Designing a nanobody against an XPB helicase domain protein

The target is the ERCC3/RAD25/XPB helicase C-terminal domain-containing protein from Pelotomaculum.

Target sequence: MARADGKGNLVFALIGPKWYEILPRTLERLGFQIPVTCYEIKVPLEGVDKEKYENERNWRKLRRIAAGNKRKKSILSHLLAAFWTKKVIIVSYYRNLAEEAGNEHQIPVIAKAVVCQYLQQLLDDFNQGKITRLIGTSAIEKLPVENCEIMIALSYQQGSKREEYLRLGKIIKNNRRVNRGFLYSLVSAKSIEEEDYSKRRRWLINYGYRYRILSVEELLEGDITDEAD

Starting nanobody, numbered sequentially along the chain: QVQLQESGGGLVQAGGSLRLSCAASGRTDSIYAMGWFRQAPGTEREFVAAILWSGGTTYYADSVKGRFTISIDKAKNTVYLQMNSLKPEDTAVYYCAARGPQLPGGGSDYWGQGTQVTVSS

Backbone model:
């Protein structure tokens, strides 16, 4: 199977949004697309979060409650432990959730794409492997951060197809066993997030990536993180 | 800035038990998590177990779930790995690891020198 990523910026730069529904599969056959395996983790809303969600009517607030699902915090902790030695980028649409995760896990948060000496040092260190964790909002998509092995999405808001392709370009294949990159999306089950992710799922499958939907229990059994397919 | 000293390795018969210890010294107030990894000859180092310093949440590789238990003693800055029902496949050098904050200038992952565990059939 031909792969094209590792040159993800080339793919996005040469083709733009016009090709986005067909090209990844074609580029794989020509050796330009790196394969990515996508896992969508259905995370139940529980306790206070479930009560808040069920008692809310405003769709914007529903999205924020679903994105802030506290069960996602334990899943993130599990993934970070399982991928201890891997380079990981964590992304969140909501800045406050990104900052909460950064404080909890002692990971720097990139919320603005304004490059300064501090940010340049972080980017260099990550690209060189001197640090292995970064958290970002959508701002990270515009920065020269590449070659993450694992990407974890805490929330998603649909952006342009170009933004999605730039995000995917951060993922590399660096797993000697299976030779592909991995995207884990944490989706609050039975919530508005499932609607938001249905379009993304269609895009990723049409892009040519492998896609699986898992329960939390299936994830915690360990086979998925160890095998990497 | 953090030094890790493993102990407790050795030779054990299949089905037996062994308890590994890892004492942390130095600037230990920054440690976020500790864990155990292992490496058999000709293989890559693999994750075994980890524990978060705050809260004590534990994580295990699927191959050791139910047989191994990780725990901490915060007063002694020490993490333990209790290994029960040992199999020849568990034979490896076991490494202690500690993780601190991700900071500019380099990560703060620390590794011990390793301790040999050999399980005879």
């Amino acid at each position: 199977m031909a792969r094209a990523d590792g040159k993800g910026n080339l793919v996005f730069a040469l083709i733009g949004p016009k090709w986005y529904e067909i090209l990844p599969r074609t580029l794989e056959r020509l050796g330009f697309q790196i394969p990515v395996t996508c896992y969508e983790i259905k995370v139940p809303l529980e306790g206070v979060d479930k009560e808040k969600y069920e008692n809310e009517r405003n769709w914007r607030k529903l999205r924020r409650i679903a994105a802030g699902n506290k069960r996602k915090k334990s899943i993130l902790s599990h993934l970070l432990a399982a991928f201890w030695t891997k380079k990981v980028i964590i992304v969140s649409y909501y800045r406050n959730l990104a900052e909460e995760a950064g404080n909890e896990h002692q990971i720097p948060v990139i919320a603005k794409a304004v490059v300064c000496q501090y940010l340049q040092q972080l980017l260099d260190d990550f690209n060189q492997g001197k640090i292995t964790r970064l958290i970002g909002t959508s701002a990270i998509e515009k920065l020269p951060v590449e070659n993450c092995e694992i990407m974890i999405a805490l929330s998603y808001q649909q952006g342009s197809k170009r933004e999605e392709y730039l995000r995917l370009g951060k993922i590399i294949k660096n797993n000697r066993r299976v030779n592909r990159g991995f995207l884990y999306s944490l989706v609050s089950a039975k919530s508005i997030e499932e609607e938001d992710y249905s379009k993304r799922r269609r895009w990723l499958i049409n892009y040519g990536y492998r896609y699986r939907i898992l329960s939390v229990e299936e994830l915690l059994e360990g086979d998925i993180t160890d095998e990497a397919d | 800035q953090v030094q890790l000293q493993e102990s407790g390795g050795g030779l054990v018969q299949a089905g037996g038990s062994l308890r590994l210890s890892c004492a942390a010294s130095g600037r230990t107030d920054s440690i976020y998590a500790m864990g155990w990894f292992r490496q058999a000859p000709g293989t890559e180092r693999e994750f075994v177990a980890a524990i978060l310093w705050s809260g004590g949440t534990t994580y295990y590789a699927d191959s050791v779930k139910g047989r191994f238990t990780i725990s901490i003693d915060k007063a002694k800055n020490t993490v333990y790995l209790q290994m029960n029902s040992l199999k020849p496949e568990d034979t490896a050098v076991y490494y202690c690891a500690a993780r601190g904050p991700q900071l500019p200038g380099g990560g703060s992952d620390y590794w011990g020198q390793g301790t040999q565990v050999t399980v005879s059939s």

All structures and binding changes here are computed predictions, not measurements.

1. True or false: swapping G to S at position 35 in the binder's CDR1, where glycine grazes target W84, would favor binding. False; predicted binding is far weaker, and the starting design remains the running best. The variant cannot be placed reliably, so its contacts are unknown. There may be no room here for even a small side chain.

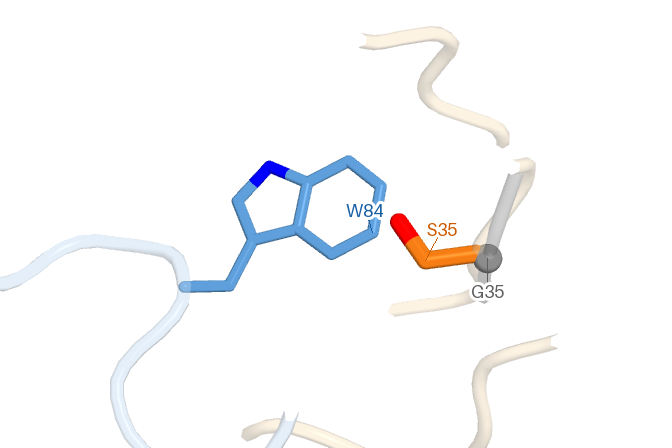
G to S at position 35, overlaid on the earlier pose near target W84, with the old residue gray, the new orange and the target blue. Each close-up shows one of several predicted models, with close polar atoms joined by dashes; the text counts only contacts that most of the models share.

2. Binder Y59, in CDR2, rests on the target's helical residues S77, H78 and A81. Can a variant with Y to R at position 59 out-bind the running best? No, it is predicted to fall short. Arginine touches target A81 and A82 and hydrogen-bonds to the latter's backbone, while binder Y32 loses its hydrogen bond to target H105. This helix may prefer a ring to a flexible, charged chain.

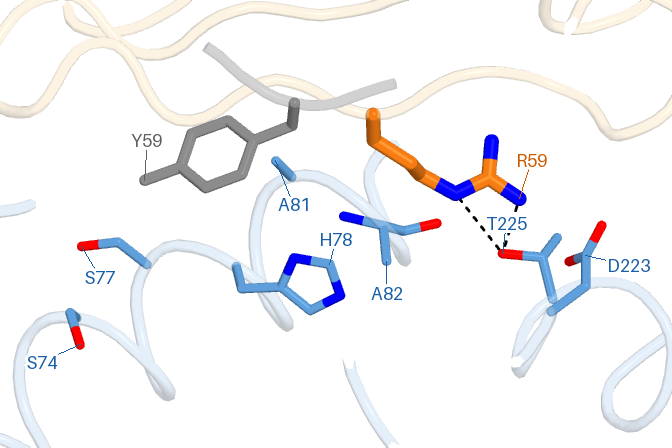
Y to R at position 59, with target S77, H78, A81 and A82.

3. Binder P104, in CDR3, lies against target Y118, Q121 and L122. What would you expect P to Y at position 104 to do to binding? It probably weakens it greatly, according to the prediction. No dependable pose emerges, but proline's compact, rigid ring may shape the loop in a way that bulky tyrosine cannot.

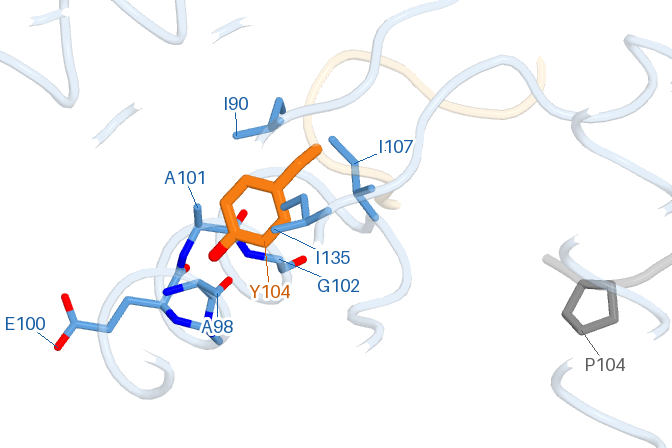
P to Y at position 104, overlaid on the earlier pose, with target residues including I90, I107 and I135.

4. True or false: A to I at position 98, where the binder's CDR3 only brushes target W84, would favor binding. True; predicted binding improves, and this becomes the running best. Isoleucine also makes scant contact, but binder R99 gains a hydrogen bond to target T132, while binder G107 loses its backbone bond to target K130. The larger side chain may help indirectly by adjusting the loop.

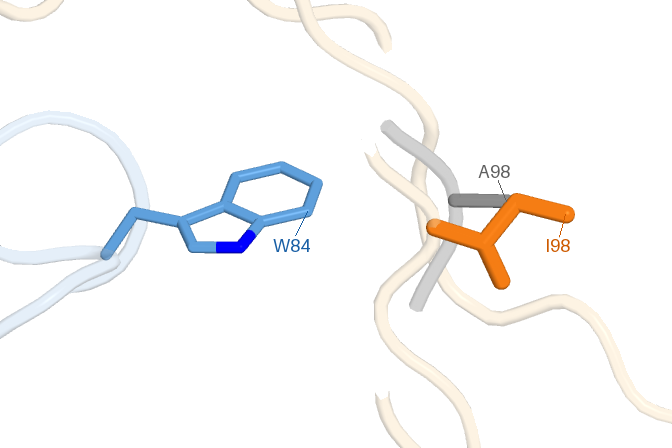
A to I at position 98, beside target W84.

5. Binder Y59 still sits on target S77, H78 and A81. Can a variant with Y to F at position 59 out-bind the running best? Yes, it is predicted to, and the swap is carried forward. Phenylalanine keeps the same partners, and binder D62 is no longer close to the similarly negative target D223. The ring seems sufficient without its hydroxyl, and reduced repulsion may contribute.

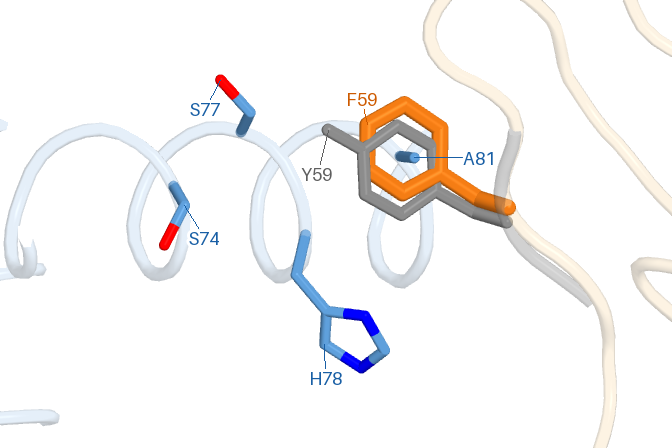
Y to F at position 59, with target S74, S77, H78 and A81.

6. Binder D29 has no stable contact, binder Y32 meets target H105 and Q106, and binder R99 hydrogen-bonds to target T132 and the W84 backbone. What would you expect from combining D to S at position 29, Y to A at position 32 and R to V at position 99? Predicted binding is much weaker. In a different pose, serine grazes target W84, alanine grazes target A81, and valine finds no steady partner. Losing two large contacting side chains is a likely cause, though no single swap can be blamed.

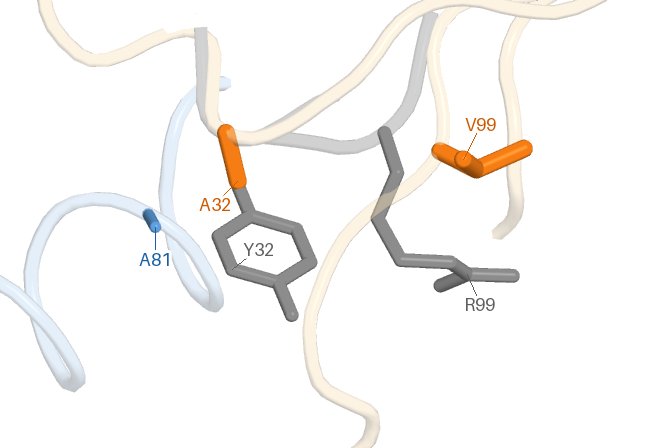
Y to A at position 32 and R to V at position 99, with target A81 and the old binder overlaid on the new pose.

7. Binder Q102 nestles among target I107, P108, I131 and R133, hydrogen-bonding to the backbones of target Q106, T132 and R133. True or false: Q to K at position 102 would favor binding. False; it is predicted to disfavor binding strongly. The binder docks differently, with lysine forming a salt bridge to target D229. Glutamine's amide both donates and accepts hydrogen bonds, which probably suits the original site better than a charged amine.

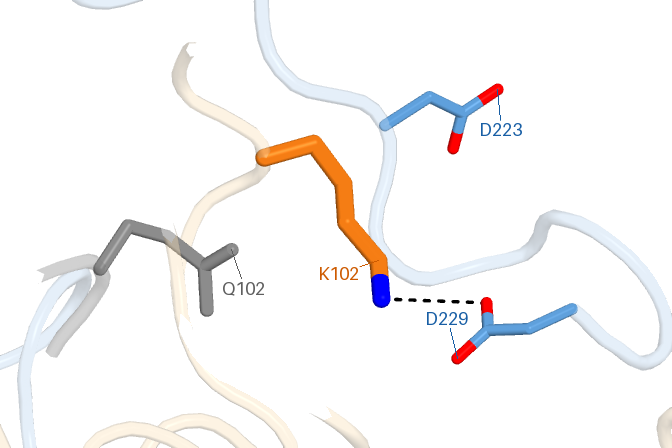
Q to K at position 102, with target D223 and D229 and the old binder overlaid on the new pose.

8. Binder R99 lies against target W84 and bonds to its backbone and to target T132, but sits near the target's positive R133. Can a variant with R to Y at position 99 out-bind the running best? No, it falls far short in the prediction, and its placement is uncertain. Tyrosine removes the like charge but probably cannot reproduce arginine's reach and hydrogen bonding.

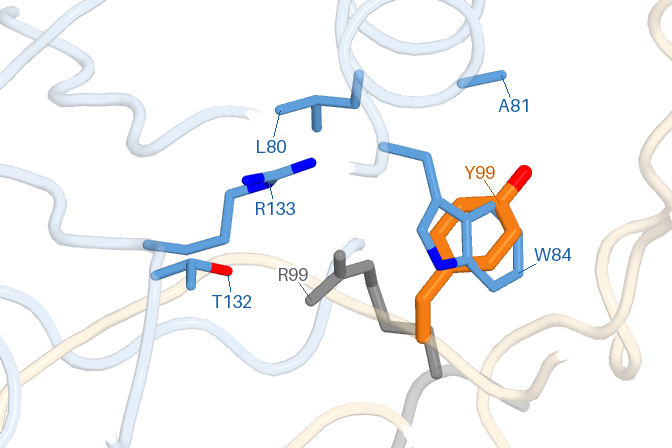
R to Y at position 99, overlaid on the earlier pose near target W84, T132 and R133.

9. What would you expect from R to I at position 99, replacing that same binder arginine beside target W84? Modelled binding drops steeply, again without a trustworthy pose. Isoleucine's side chain cannot hydrogen-bond, so hydrophobic contact alone seems a poor substitute.

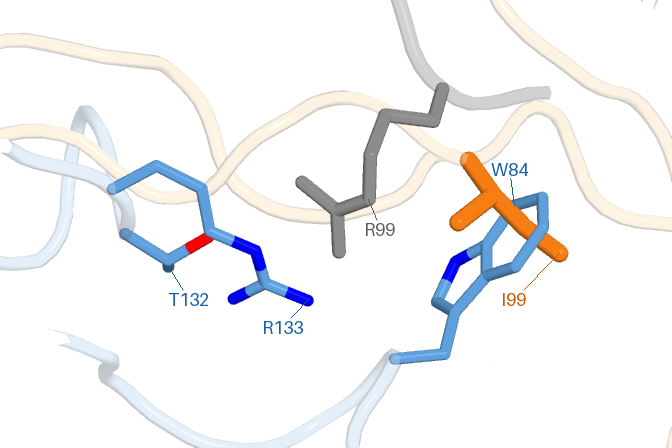
R to I at position 99, overlaid on the earlier pose near target W84, T132 and R133.

10. Binder Y32 hydrogen-bonds to target H105, binder F59 covers target S77, H78 and A81, and binder I98 skims target W84. True or false: Y to F at position 32, F to Y at position 59 and I to A at position 98 would together favor binding. False; predicted binding is far weaker. Packing at these positions persists, but the bond to target H105 disappears, as does binder R99's bond to target T132. Binder D62 and G107 gain bonds to the backbones of target D223 and K130. Since two helpful swaps are also undone, this trial cannot isolate position 32.

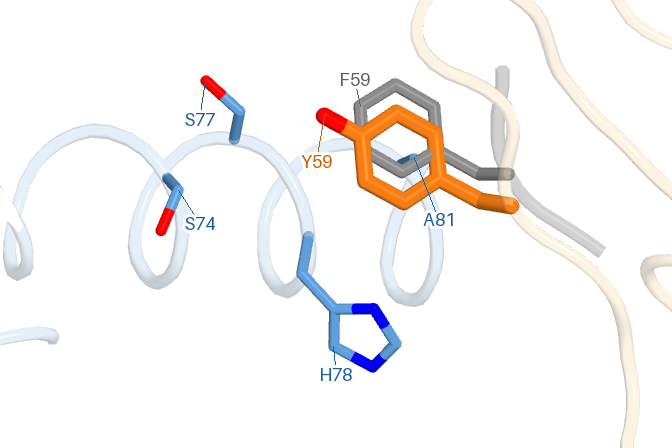
F to Y at position 59, with target S74, S77, H78 and A81.

11. Binder L52, in CDR2, has no consistent target contact. Can a variant with L to F at position 52 out-bind the running best? No, its computed binding is weaker. Phenylalanine does reach target S77 and H105, so the contacts do not explain the loss.

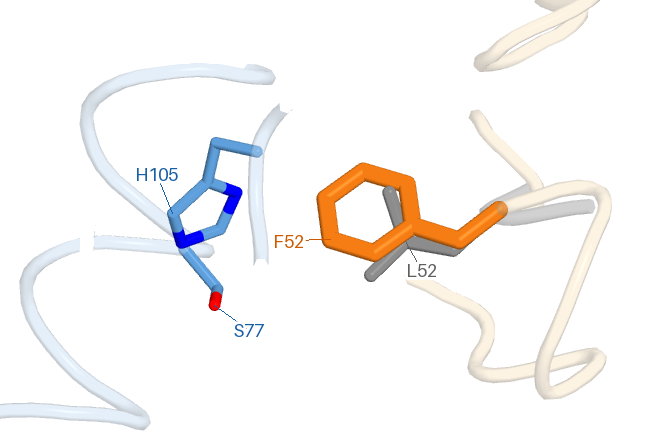
L to F at position 52, with target S77 and H105.

12. Binder F59 rests on target S77, H78 and A81. In CDR3, G106 brushes target D125, K130 and I131, and its neighbor G107 brushes target K130. What would you expect from F to H at position 59, G to L at position 106 and G to S at position 107 together? Predicted binding strengthens, and all three enter the running best. Histidine sits on target A81 and A82, while the new CDR3 residues still make only glancing contact. Binder F47 now meets target W84 and binder L52 meets target S77 and A81, though binder W111 leaves target T85. Closer seating or a stiffer CDR3 could be responsible, but the swaps are not tested separately.

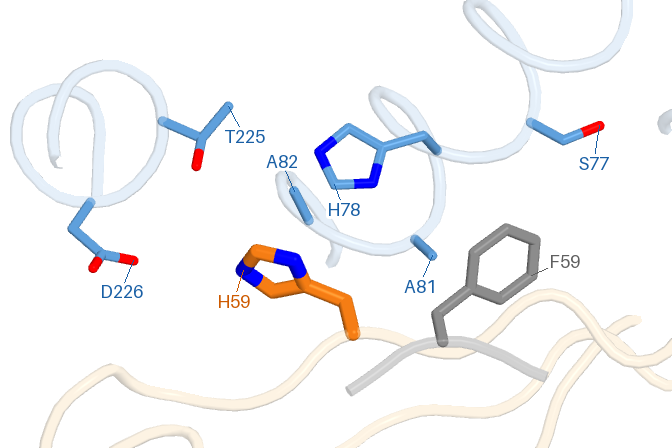
F to H at position 59, with target S77, H78, A81 and A82.

13. True or false: Q to D at position 102, where the binder's glutamine bonds to the backbones of target Q106, T132 and R133, would favor binding. False; the prediction is much poorer and yields no reliable pose. Aspartate is shorter and its charged side chain cannot donate hydrogen bonds. Together with the lysine result, this suggests that the site prefers a neutral amide.

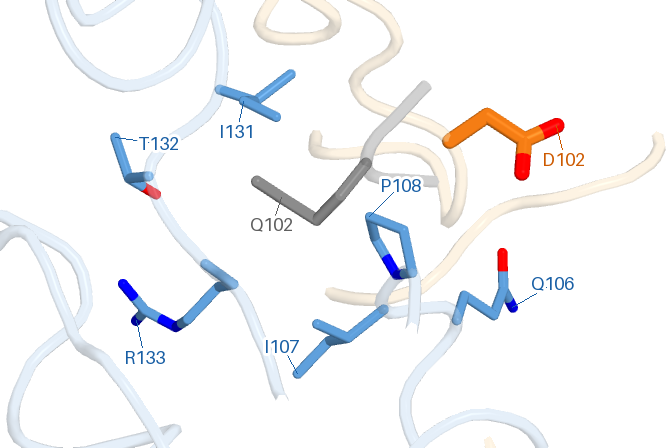
Q to D at position 102, overlaid on the earlier pose near target Q106, P108, T132 and R133.

14. Binder Y32 leans on target H105 and Q106 and hydrogen-bonds to the histidine. Can a variant with only Y to F at position 32 out-bind the running best? No, it is predicted to fall far short. The ring still touches target H105, but the hydrogen bond is gone. Target Q106 loses contact with binder positions 32 and 101, and target W84 loses binder F47's packing and binder D109's hydrogen bond. The hydroxyl, dispensable at position 59, appears here to steady the wider interface.

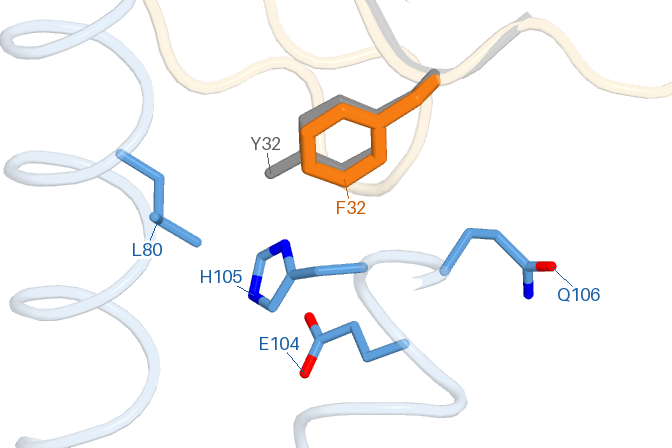
Y to F at position 32, with target L80, E104, H105 and Q106.

15. Binder Y32 bonds to target H105, binder T57 touches target S77, and binder P101 touches target Q106. What would you expect from Y to F at position 32, T to V at position 57 and P to G at position 101? The prediction is a large loss of binding. Phenylalanine moves to target R133, valine stays on target S77, and glycine has no lasting contact. The missing hydroxyl could suffice to explain this, leaving the effects of the other swaps unclear.

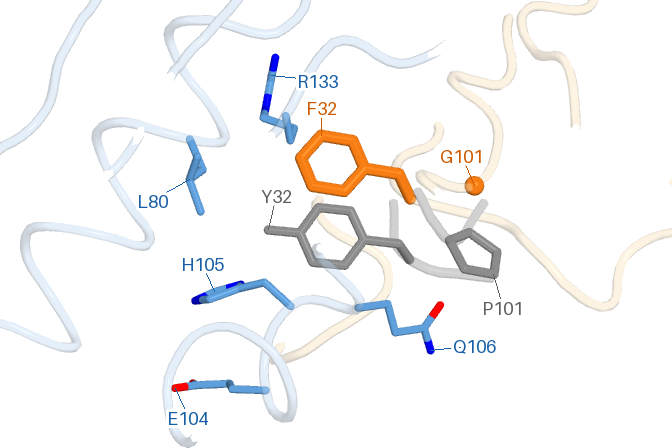
Y to F at position 32 and P to G at position 101, with target H105, Q106 and R133.

16. Binder R99 and D109 both touch and hydrogen-bond to target W84, and binder P101 meets target Q106. True or false: R to D at position 99, P to S at position 101 and D to L at position 109 would favor binding. False; modelled binding is far weaker. Aspartate touches target W84 and forms a salt bridge with target R133, but serine has no steady partner and leucine scarcely reaches W84. The pose shifts, and binder Y32 and Q102 lose their bonds to target H105 and Q106, respectively. The salt bridge apparently cannot repay the lost hydrogen bonds.

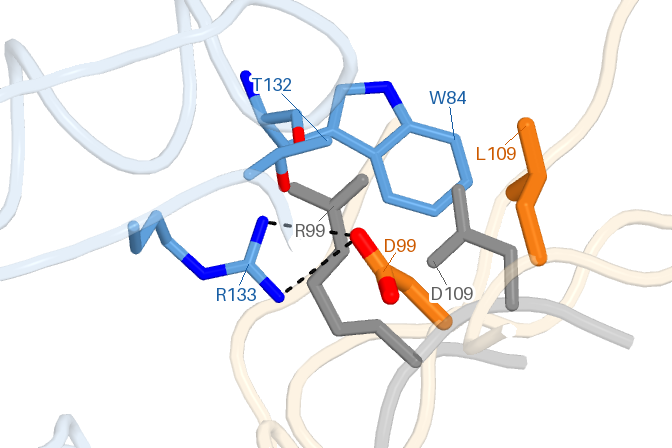
R to D at position 99 and D to L at position 109, with target W84, T132 and R133.

The overall best design comes from trial 12 and is predicted to bind far better than the start, with a confidently modelled interface. It carries Y to H at position 59, A to I at position 98, G to L at position 106 and G to S at position 107.

Final sequence: QVQLQESGGGLVQAGGSLRLSCAASGRTDSIYAMGWFRQAPGTEREFVAAILWSGGTTHYADSVKGRFTISIDKAKNTVYLQMNSLKPEDTAVYYCAIRGPQLPGLSSDYWGQGTQVTVSS

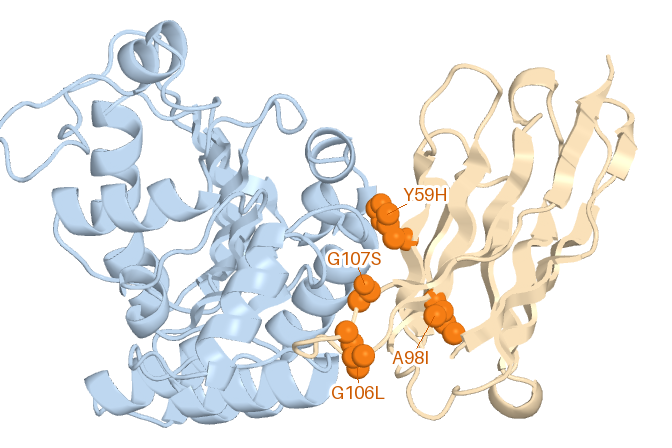
The final complex, with the target pale blue, the binder pale orange and side chains that differ from the start as orange spheres.

The predictions favor a binder that surrounds target W84, here using A33, F37, F47, A50, A97, R99 and D109. They also favor specific hydrogen-bonding side chains: tyrosine at binder position 32 for target H105, arginine at 99 for the target W84 backbone, and glutamine at 102 for the backbones of target T132 and R133. Against the target's helices, they favor proline at binder position 104, leucine at 52 and a ring at 59, either phenylalanine or, alongside binder L106 and S107, histidine. Isoleucine at 98 is favored despite little direct contact.

The predictions argue against serine at binder position 35, bulky aromatics at 52 or 104, arginine at 59, either charge at 102 and removing the hydroxyl at 32. They also disfavor every tested replacement of binder R99, even though it sits near a like charge.